# Designing a minibinder against C9E9.15

The target is the uncharacterized protein C9E9.15 from Schizosaccharomyces pombe.

Target sequence: MLVLFGQPENWHEQDFRAVDDRVRGGSSISHLTEEKDSDGKSRAKFWGTLDTKTLGGAGFCSQATNIKDRTWNLKEFKGIELDIAKSDSYKYTFIIKDCHQDWETSDEKSSLSYEYDFTPIYSKEDQVVSIPFSEFKPTYRGRPVEGAPELDVSKITQFSIMIRSFFNSQSGDYELVLNSIRAIPKNVPFTTHKMSNEKQRLFDDYEKEIAGGSWCICQ

Starting binder: MNLDNLTDEELAEYIREAAEQVKTMSIEESAKLIVKVFEVAHKKGSVTREQAKALARLLKTFAEKHRGEPGARAMLEIFLDQFKNLIMLLD

Backbone model:
């Protein structure tokens, strides 16, 4: 494992900056603050308020790496590991930017991003989110884009963590506490959160009851 | 109500009441309530079969009430992810 941020090292708040929806006139706020766990180990709290009222159902806020001239070459790695100390039940997005020469800069102040949405379990115990690089999806201005180049992990320029509204699907005060962000070597297996067959069957039965009969008719 | 130390039955009743409330709520109000329900359930750290049944009824009520409204499909997908995560906590 290569440590990108956090344990066993310290988090440094100055390595991050807020990128919140105030650039579009919104009212969402993000912070990344360093704190210590009960063992005195450094962890980062991503927290704030996701507002959807100011932008009529839209909203986002994020903390992006802000380290002058820093790039990452992760070509010997296959993915990202988020080690989460504490989470609410919100859906979060992990974002990678690379320096793609084949993607033209638009006249707008937007750039190509590679995104992965995840919903951590609300827990006070540690949990791990493992993200293969192949599962990041290209987006431009917050929308899926076709024809984008493949993520170039040898030329990573930024990492970010974001919370967004998904059109009024979520809002309010949020908190996600990270122990570390790590790169997963190609020779290390991904951590798998496997449900038992019994629990998977139970969920599948409920999903059919909830969505299978009523949802497809009304579109 | 103090939502920090619910018994198994108190949580099941909280979820059942949320399902009734959703019947008369806007989609924004419904989503906020369901998010709060999931937060309370996750905080308890365990899930009973009765609570899972109540959660399924809550999500079915949301799906029936808000079917065809803009954003309802995306919201339901998020709620199903959270429900799946809760199912992992079953004894």
């Amino acid at each position: 494992m290569l440590v990108l941020f956090g344990q066993p090292e310290n988090w440094h708040e100055q390595d991050f900056r807020a990128v919140d929806d105030r650039v579009r006139g919104g009212s969402s706020i993000s912070h990344l603050t360093e704190e210590k766990d009960s063992d005195g180990k450094s962890r980062a709290k991503f927290w704030g308020t996701l507002d959807t009222k100011t932008l009529g159902g839209a909203g986002f806020c994020s903390q992006a790496t802000n380290i002058k001239d820093r790039t990452w070459n992760l070509k010997e790695f296959k993915g990202i590991e988020l080690d989460i100390a504490k989470s609410d039940s919100y859906k979060y997005t992990f974002i990678i930017k690379d320096c793609h020469q084949d993607w033209e800069t638009s006249d707008e102040k937007s750039s190509l991003s590679y995104e992965y949405d995840f919903t951590p379990i609300y827990s006070k115990e540690d949990q791990v989110v493992s993200i293969p690089f192949s599962e990041f999806k290209p987006t431009y201005r917050g929308r899926p884009v076709e024809g984008a180049p493949e993520l170039d992990v040898s030329k990573i320029t930024q990492f970010s963590i974001m919370i967004r509204s998904f059109f009024n699907s979520q809002s309010g005060d949020y908190e996600l506490v990270l122990n570390s962000i790590r790169a997963i070597p190609k020779n290390v297996p991904f951590t798998t959160h496997k449900m038992s067959n019994e629990k998977q069957r139970l969920f599948d039965d409920y999903e059919k009851e909830i969505a299978g009969g009523s949802w497809c008719i009304c579109q | 109500m103090n939502l920090d130390n619910l018994t198994d039955e108190e949580l099941a009743e909280y979820i059942r009441e949320a399902a009734e409330q959703v019947k008369t709520m806007s989609i924004e109000e419904s989503a906020k309530l369901i998010v709060k329900v999931f937060e309370v359930a996750h905080k308890k750290g365990s899930v009973t079969r009765e609570q899972a049944k109540a959660l399924a009824r809550l999500l079915k009520t949301f799906a029936e009430k808000h079917r065809g409204e803009p954003g309802a499909r995306a919201m339901l997908e998020i709620f199903l992810d959270q429900f799946k995560n809760l199912i992992m906590l079953l004894d």

Every structure and binding outcome here is a computed prediction, with no laboratory measurement behind it.

## Helices 2 and 4 along the target's loops

What happens with H42E, when the binder's helix 2 histidine touches target I121 and Y122 and hydrogen-bonds to the Y122 backbone? The mutation is predicted to be neutral, so the starting design remains the baseline, the best so far, on which each step builds. Glutamate keeps only the contact with Y122, suggesting that histidine's other interactions are dispensable.

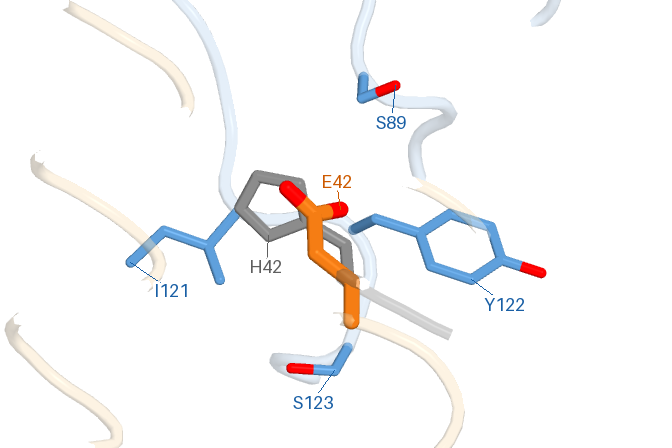
H42E beside target S89, I121, Y122 and S123, with the old side chain gray, the new one orange and target residues blue. Each close-up shows one of several predicted models, with close polar atoms joined by dashes; the text goes by what most predictions agree on, which may be fewer bonds.

How about A74E, D81Q and D91P together? In helix 4, A74 grazes target S169 and D81 grazes target K91 and T119, while the binder's terminal D91 has no steady partner. Predicted affinity falls, and the baseline stays. Q81 settles against target T119, and E74 and P91 only brush the target. Binder H42 loses its hydrogen bond as helix 2 picks up contacts around target S169, apparently a poor exchange.

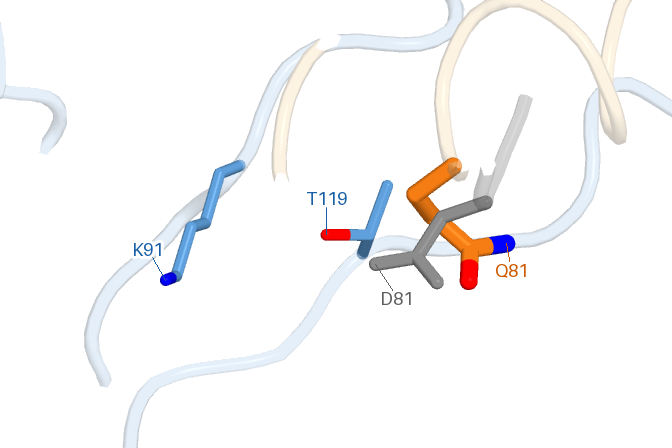
D81Q with target K91 and T119.

What if H42E and A74E come with R67K, in a loop where arginine touches target S214? The model finds binding about as likely as before, and none is kept. E42 hydrogen-bonds to target Y122 and S123, K67 bonds to target S214, and E74 meets target F167. Contacts lost by binder I78 and L80 may offset these gains.

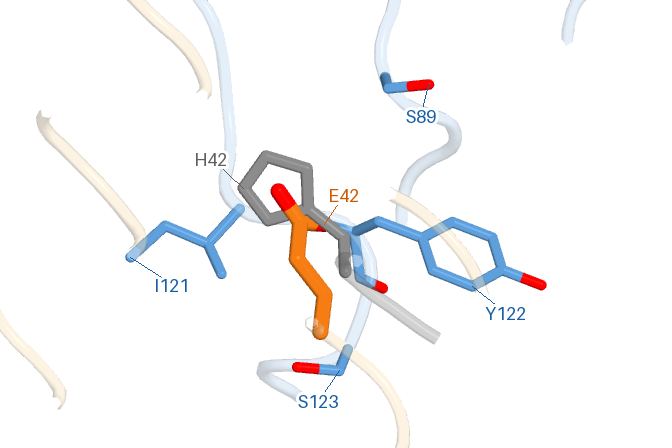
H42E among target S89, I121, Y122 and S123.

What does D81Q do alone, replacing the aspartate that skims target K91 and T119? It is computed to be unfavorable and is set aside. Glutamine rests on T119, but the binder shifts, and helix 2 trades contacts just as in the second step. This mutation could therefore account for that earlier loss, perhaps by removing a charge attraction to K91.

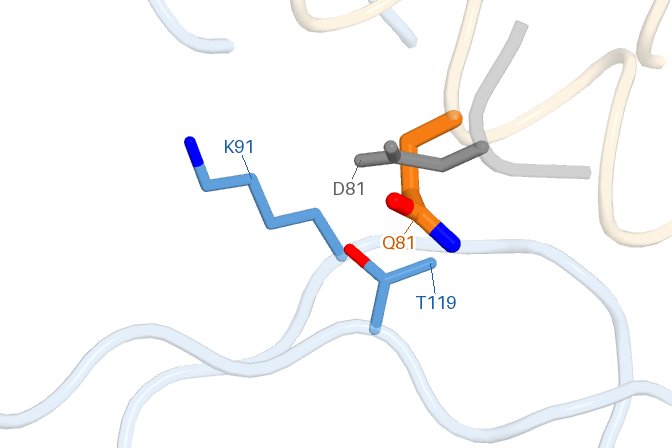
D81Q near target K91 and T119.

Suppose H42E is paired with K84R, where the helix 4 lysine lies against target M195 and F203: what then? Predicted affinity holds level, and the baseline is unchanged. E42 bonds to the target's Y122 backbone, and R84 keeps both of lysine's partners, probably because either side chain offers them a long hydrocarbon stem.

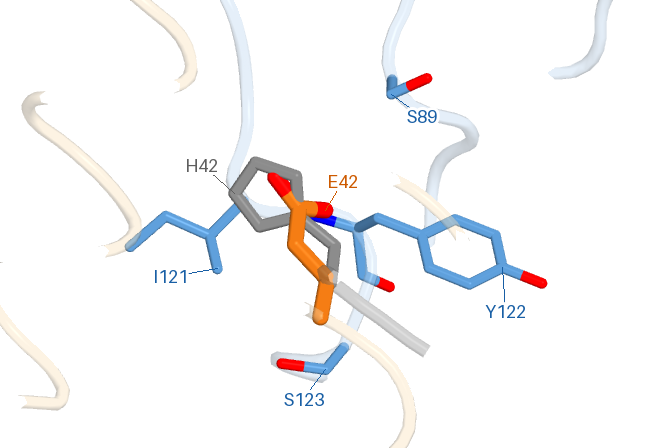
H42E facing target S89, I121, Y122 and S123.

And if D81Q and K84R, beside target T119 and F203 respectively, join M75G, removing a helix 4 methionine that touches target N168 and S169? Predicted affinity rises, and all three enter the baseline. The G75 backbone hydrogen-bonds to S169, Q81 touches T119, and R84 adds a bond to target Q200. Glycine may let the helix approach the S169 loop more closely, though no step isolates it. Notice that a mutation unfavorable alone can belong to a favorable combination.

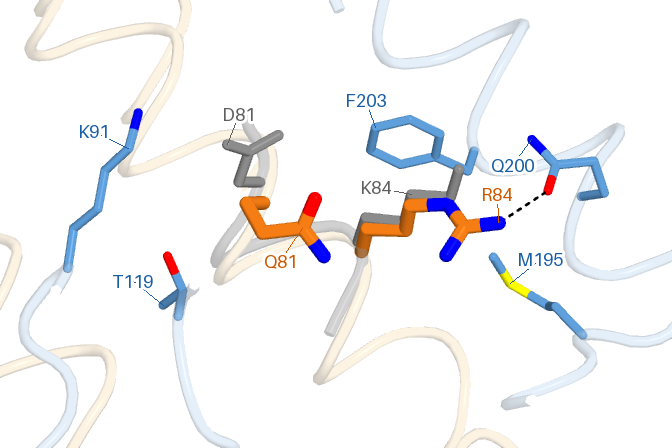
K84R and D81Q with target K91, T119, M195, Q200 and F203.

What should we expect from H42E, R67K and F79Y? Here H42 touches target Y122, R67 bonds to target S214, and F79 in helix 4 only grazes target S169. The combination is predicted to be beneficial and is carried forward. E42 bonds to target S89 and the Y122 backbone, K67 lies against target W215 and C218, and Y79 bonds to the S169 backbone. Tyrosine's added hydroxyl is a plausible contributor, since the other two mutations were earlier part of a neutral set, albeit on a different baseline.

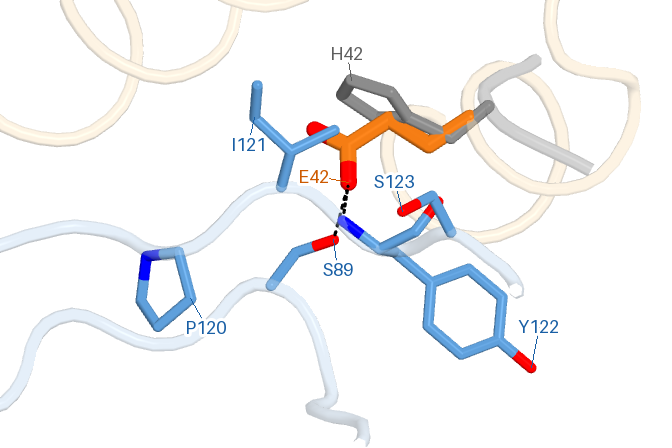
H42E with target S89 and the loop from P120 to S123.

## Helix 2 and the entry to helix 4

How does the binder take K32A, G71T and A72W? K32 brushes target S171, the loop residue G71 bonds through its backbone to target S169, and A72 touches target W215. By the model, this design is less likely to bind, so it is dropped. T71 bonds to the target's F167 backbone instead, while A32 and W72 have no steady partners. Tryptophan may not fit where alanine did, or the loop may need glycine's flexibility.

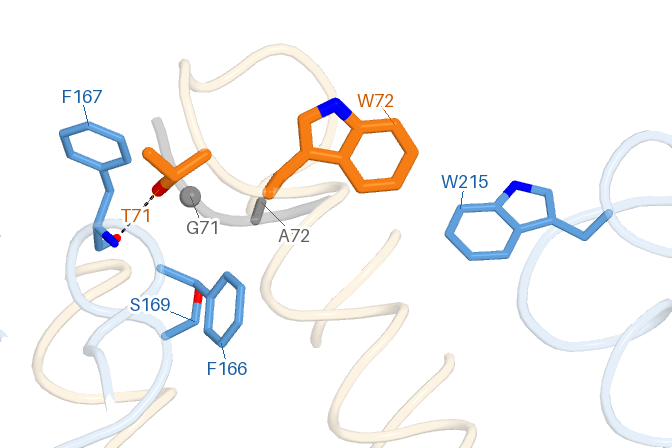
G71T and A72W with target F166, F167, S169 and W215.

What of A31L and E42V, which make helix 2 more hydrophobic where A31 touches target S169 and E42 bonds to target S89 and Y122? Predicted affinity falls sharply, and neither is kept. V42 still touches Y122 but cannot make side-chain hydrogen bonds. L31 stays against S169, while binder Y79 loses its bond there. Crowding by leucine and lost polarity at position 42 are both possible causes.

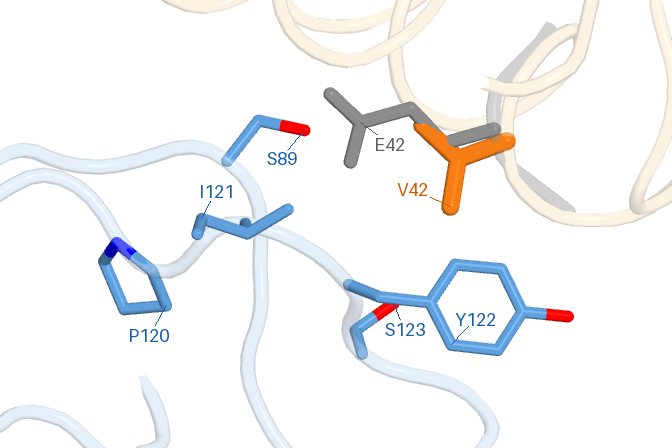
E42V beside target S89, I121, Y122 and S123.

Earlier in helix 2, what follows from I27K and E28D, when both old residues skim target N168 and E28 also skims target T52? Predicted affinity increases slightly, and the pair joins the baseline. K27 hydrogen-bonds to the target's F167 backbone and D28 to N168. A long donor beside a short acceptor seems to suit this polar edge.

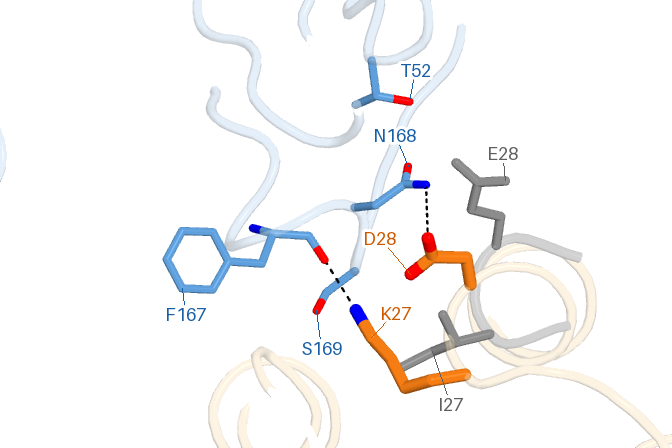
E28D and I27K with target T52, F167, N168 and S169.

## The C-terminal end of helix 4

How does an aromatic ring fare in M88Y, where methionine touches target I121, H193 and M195 and its backbone bonds to target K199? The change is computed to be neutral and is not adopted. Tyrosine exchanges H193 for target K124 and keeps the rest, so there appears to be room for a ring but little reward.

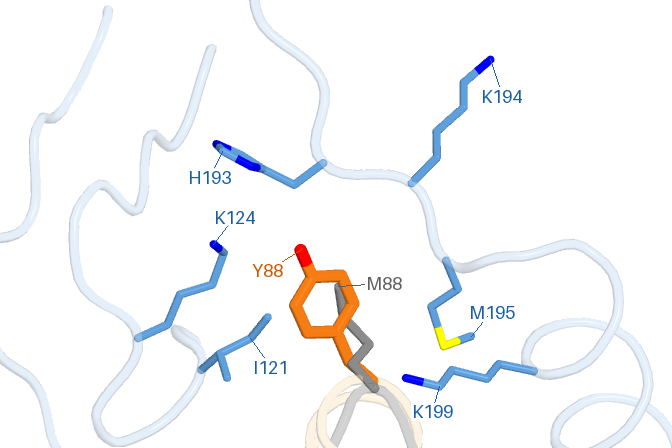
M88Y among target I121, K124, H193, M195 and K199.

Then what about M88D, putting a short acid among those same neighbors? Again predicted affinity hardly moves, and methionine stays. Aspartate gives up target I121 but hydrogen-bonds to target H193. The contact with target M195 and the backbone bond to target K199 survive, which may explain why such different side chains are tolerated.

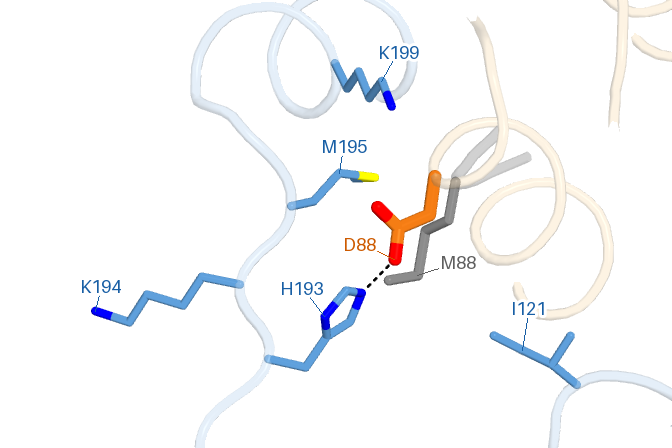
M88D among target I121, H193, M195 and K199.

## Around the target's F167 loop

What happens when the reversions K27I and E42H accompany R57K? K27 and E42 bond to the backbones of target F167 and Y122 respectively, while R57 in helix 3 has no steady target contact. The set is predicted to be neutral, leaving the baseline intact. H42 still touches Y122, I27 and K57 make no lasting contact, and binder D28 lets go of target N168. These polar links seem to count for little, or new contacts at target S214 and W215 compensate.

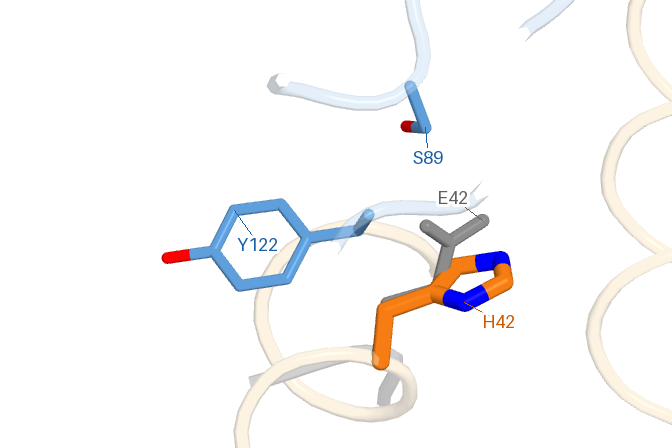
E42H with target S89 and Y122.

How does A74E behave by itself, now that the alanine grazes target F166 and S169? The binder is more likely to bind, by the model, and E74 is kept. It lies against target F167, plausibly using its methylene groups to cover the ring, while binder K67 gains a bond to the target's S214 backbone. The same F167 contact appeared in the neutral third step, so its value probably depends on the surrounding residues.

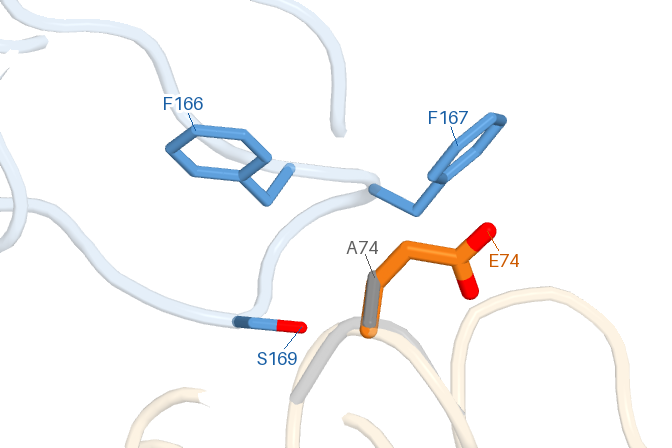
A74E beside target F166, F167 and S169.

What if three charges become hydrophobic through R49F, R73V and E74I? R49 in helix 3 forms a salt bridge with target E198, and R73 and E74 touch target W215 and F167 respectively. Predicted affinity decreases, and the baseline stands. F49 finds target L202, V73 keeps W215, and I74 reaches target F166 as well as F167. However, the salt bridge and hydrogen bonds from binder K67 and G75 disappear, which may outweigh the added nonpolar contact.

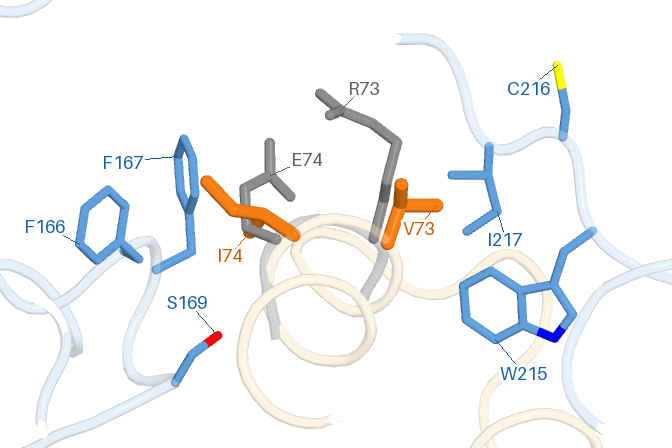
E74I and R73V with target F166, F167, S169 and W215.

## The face formed by helices 3 and 4

What comes of Q82Y, enlarging a helix 4 glutamine that bonds to the target's S89 backbone? It is predicted to be strongly deleterious, so glutamine stays. Yet tyrosine keeps that bond, adds one to target Q170, and touches target S89, Y90 and T119. The contacts do not readily explain so large a drop. Binder Q81 does lose T119, hinting that the ring displaces its neighbors.

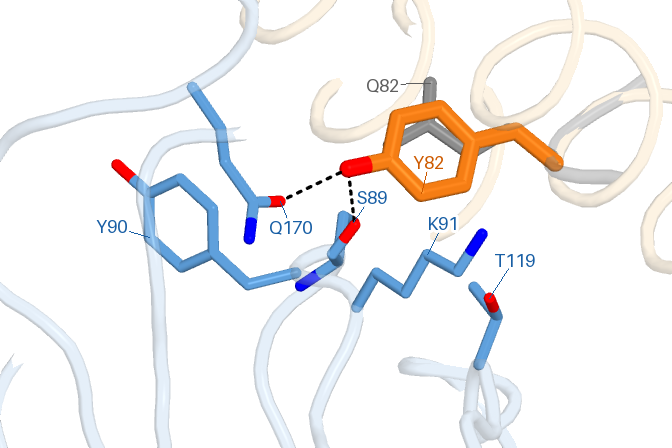
Q82Y among target S89, Y90, K91, T119 and Q170.

How about A72G, L80E and F83L in helix 4? A72 touches target W215, L80 touches target E207 and I210, and F83 spans target F203, Y206 and I210. Computed affinity is essentially unchanged, and none is retained. G72 loses contact, E80 keeps I210 but sits near the like-charged E207, and L83 keeps only Y206. These look like losses, though gains elsewhere, including binder L76 against I210, may balance them.

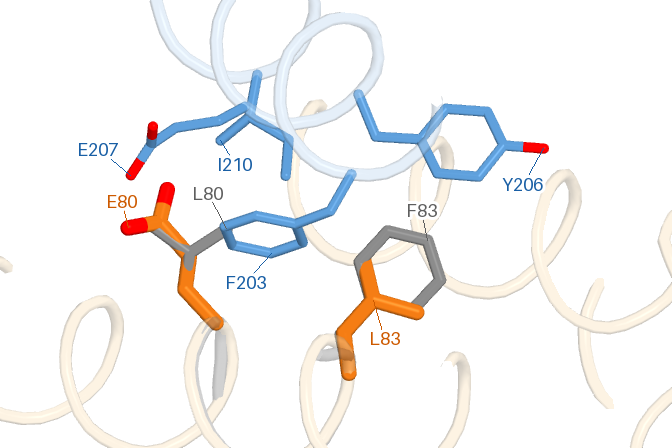
L80E and F83L facing target F203, Y206, E207 and I210.

What would A63Y, Y79S and L90E do? A63 in helix 3 touches target W215, Y79 touches and bonds to target S169, and the L90 backbone in the binder's tail bonds to target K199. The design is far less likely to bind, by the model, and is discarded. Its placement on the target is too uncertain for new contacts to be read. Crowding at W215 or losing tyrosine's reach could be responsible, but both are conjecture.

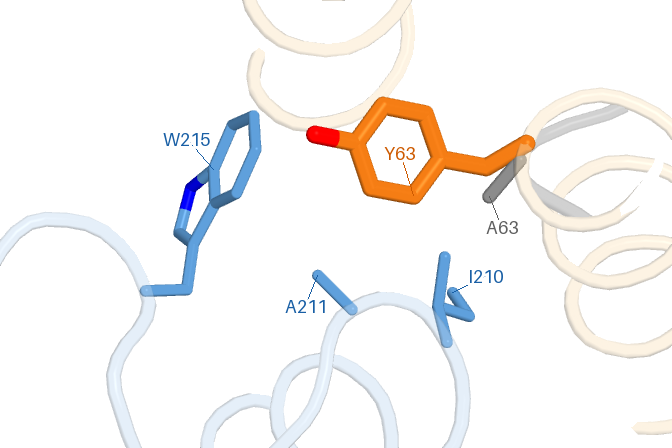
A63Y near target I210, A211 and W215, with the old binder laid onto the new pose.

And what of A52R with M88E, where A52 in helix 3 just reaches target Y206, and M88 touches target M195 and bonds through its backbone to target K199? The pair is computed to be slightly favorable and is kept. R52 lies along Y206 and hydrogen-bonds to it, while E88 retains methionine's contacts and adds target I121. Binder R49 loses its salt bridge. Arginine's reach is the likelier contributor, given the tolerance at position 88, but neither mutation is tested alone.

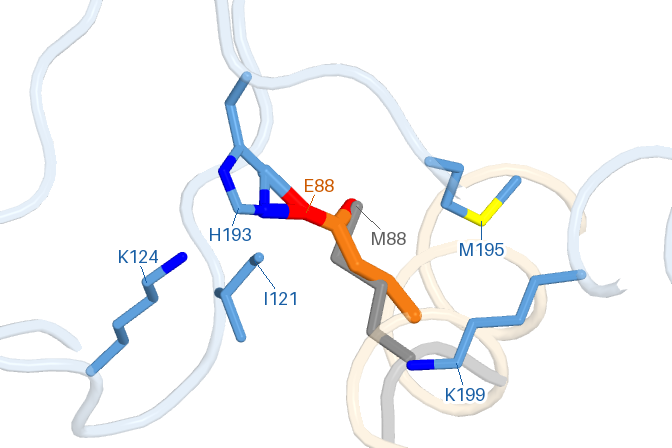
M88E with target I121, K124, H193, M195 and K199.

## The interface as a whole

That step gives the best design overall, with predicted affinity far above the start and a confidently modelled interface. It carries I27K, E28D, H42E, A52R, R67K, A74E, M75G, F79Y, D81Q, K84R and M88E.

Final binder: MNLDNLTDEELAEYIREAAEQVKTMSKDESAKLIVKVFEVAEKKGSVTREQRKALARLLKTFAEKHKGEPGAREGLEIYLQQFRNLIELLD

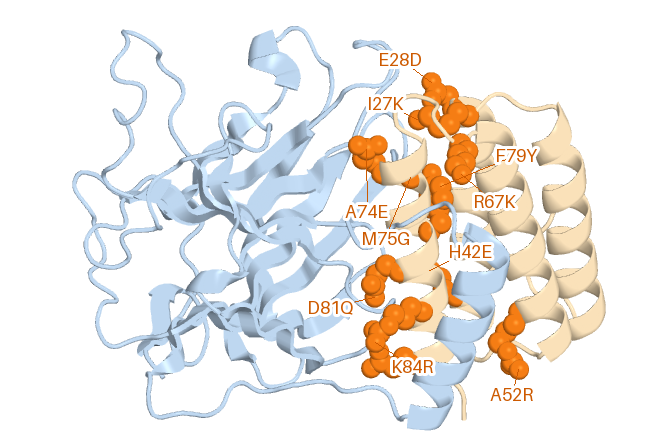
The final complex, with the target pale blue, the binder pale orange and side chains that differ from the start as orange spheres.

So what does this target want? The predictions favor a nonpolar face, with binder A56, L59, L80 and F83 covering the target helix at F203, Y206 and I210, and binder A63 and L76 meeting target W215. Around it they favor long side chains that can both lie on the surface and hydrogen-bond, as binder R52, K67 and R84 do.

At the target's loop from F166 to Q170, the favored binder has glycine at 75, glutamate at 74 and tyrosine at 79, with a small contribution from the polar pair at 27 and 28. Near target S89 and Y122, it has glutamine at 82 and glutamate or histidine at 42. Position 88 accepts varied side chains while its backbone holds target K199.

The predictions disfavor tyrosine at 82, and D81Q without its companions. Less certainly, because the mutations come in groups, they disfavor bulk at binder positions 31, 63 and 72, a short side chain at 79, and hydrophobic replacements at 42, 49, 73 and 74.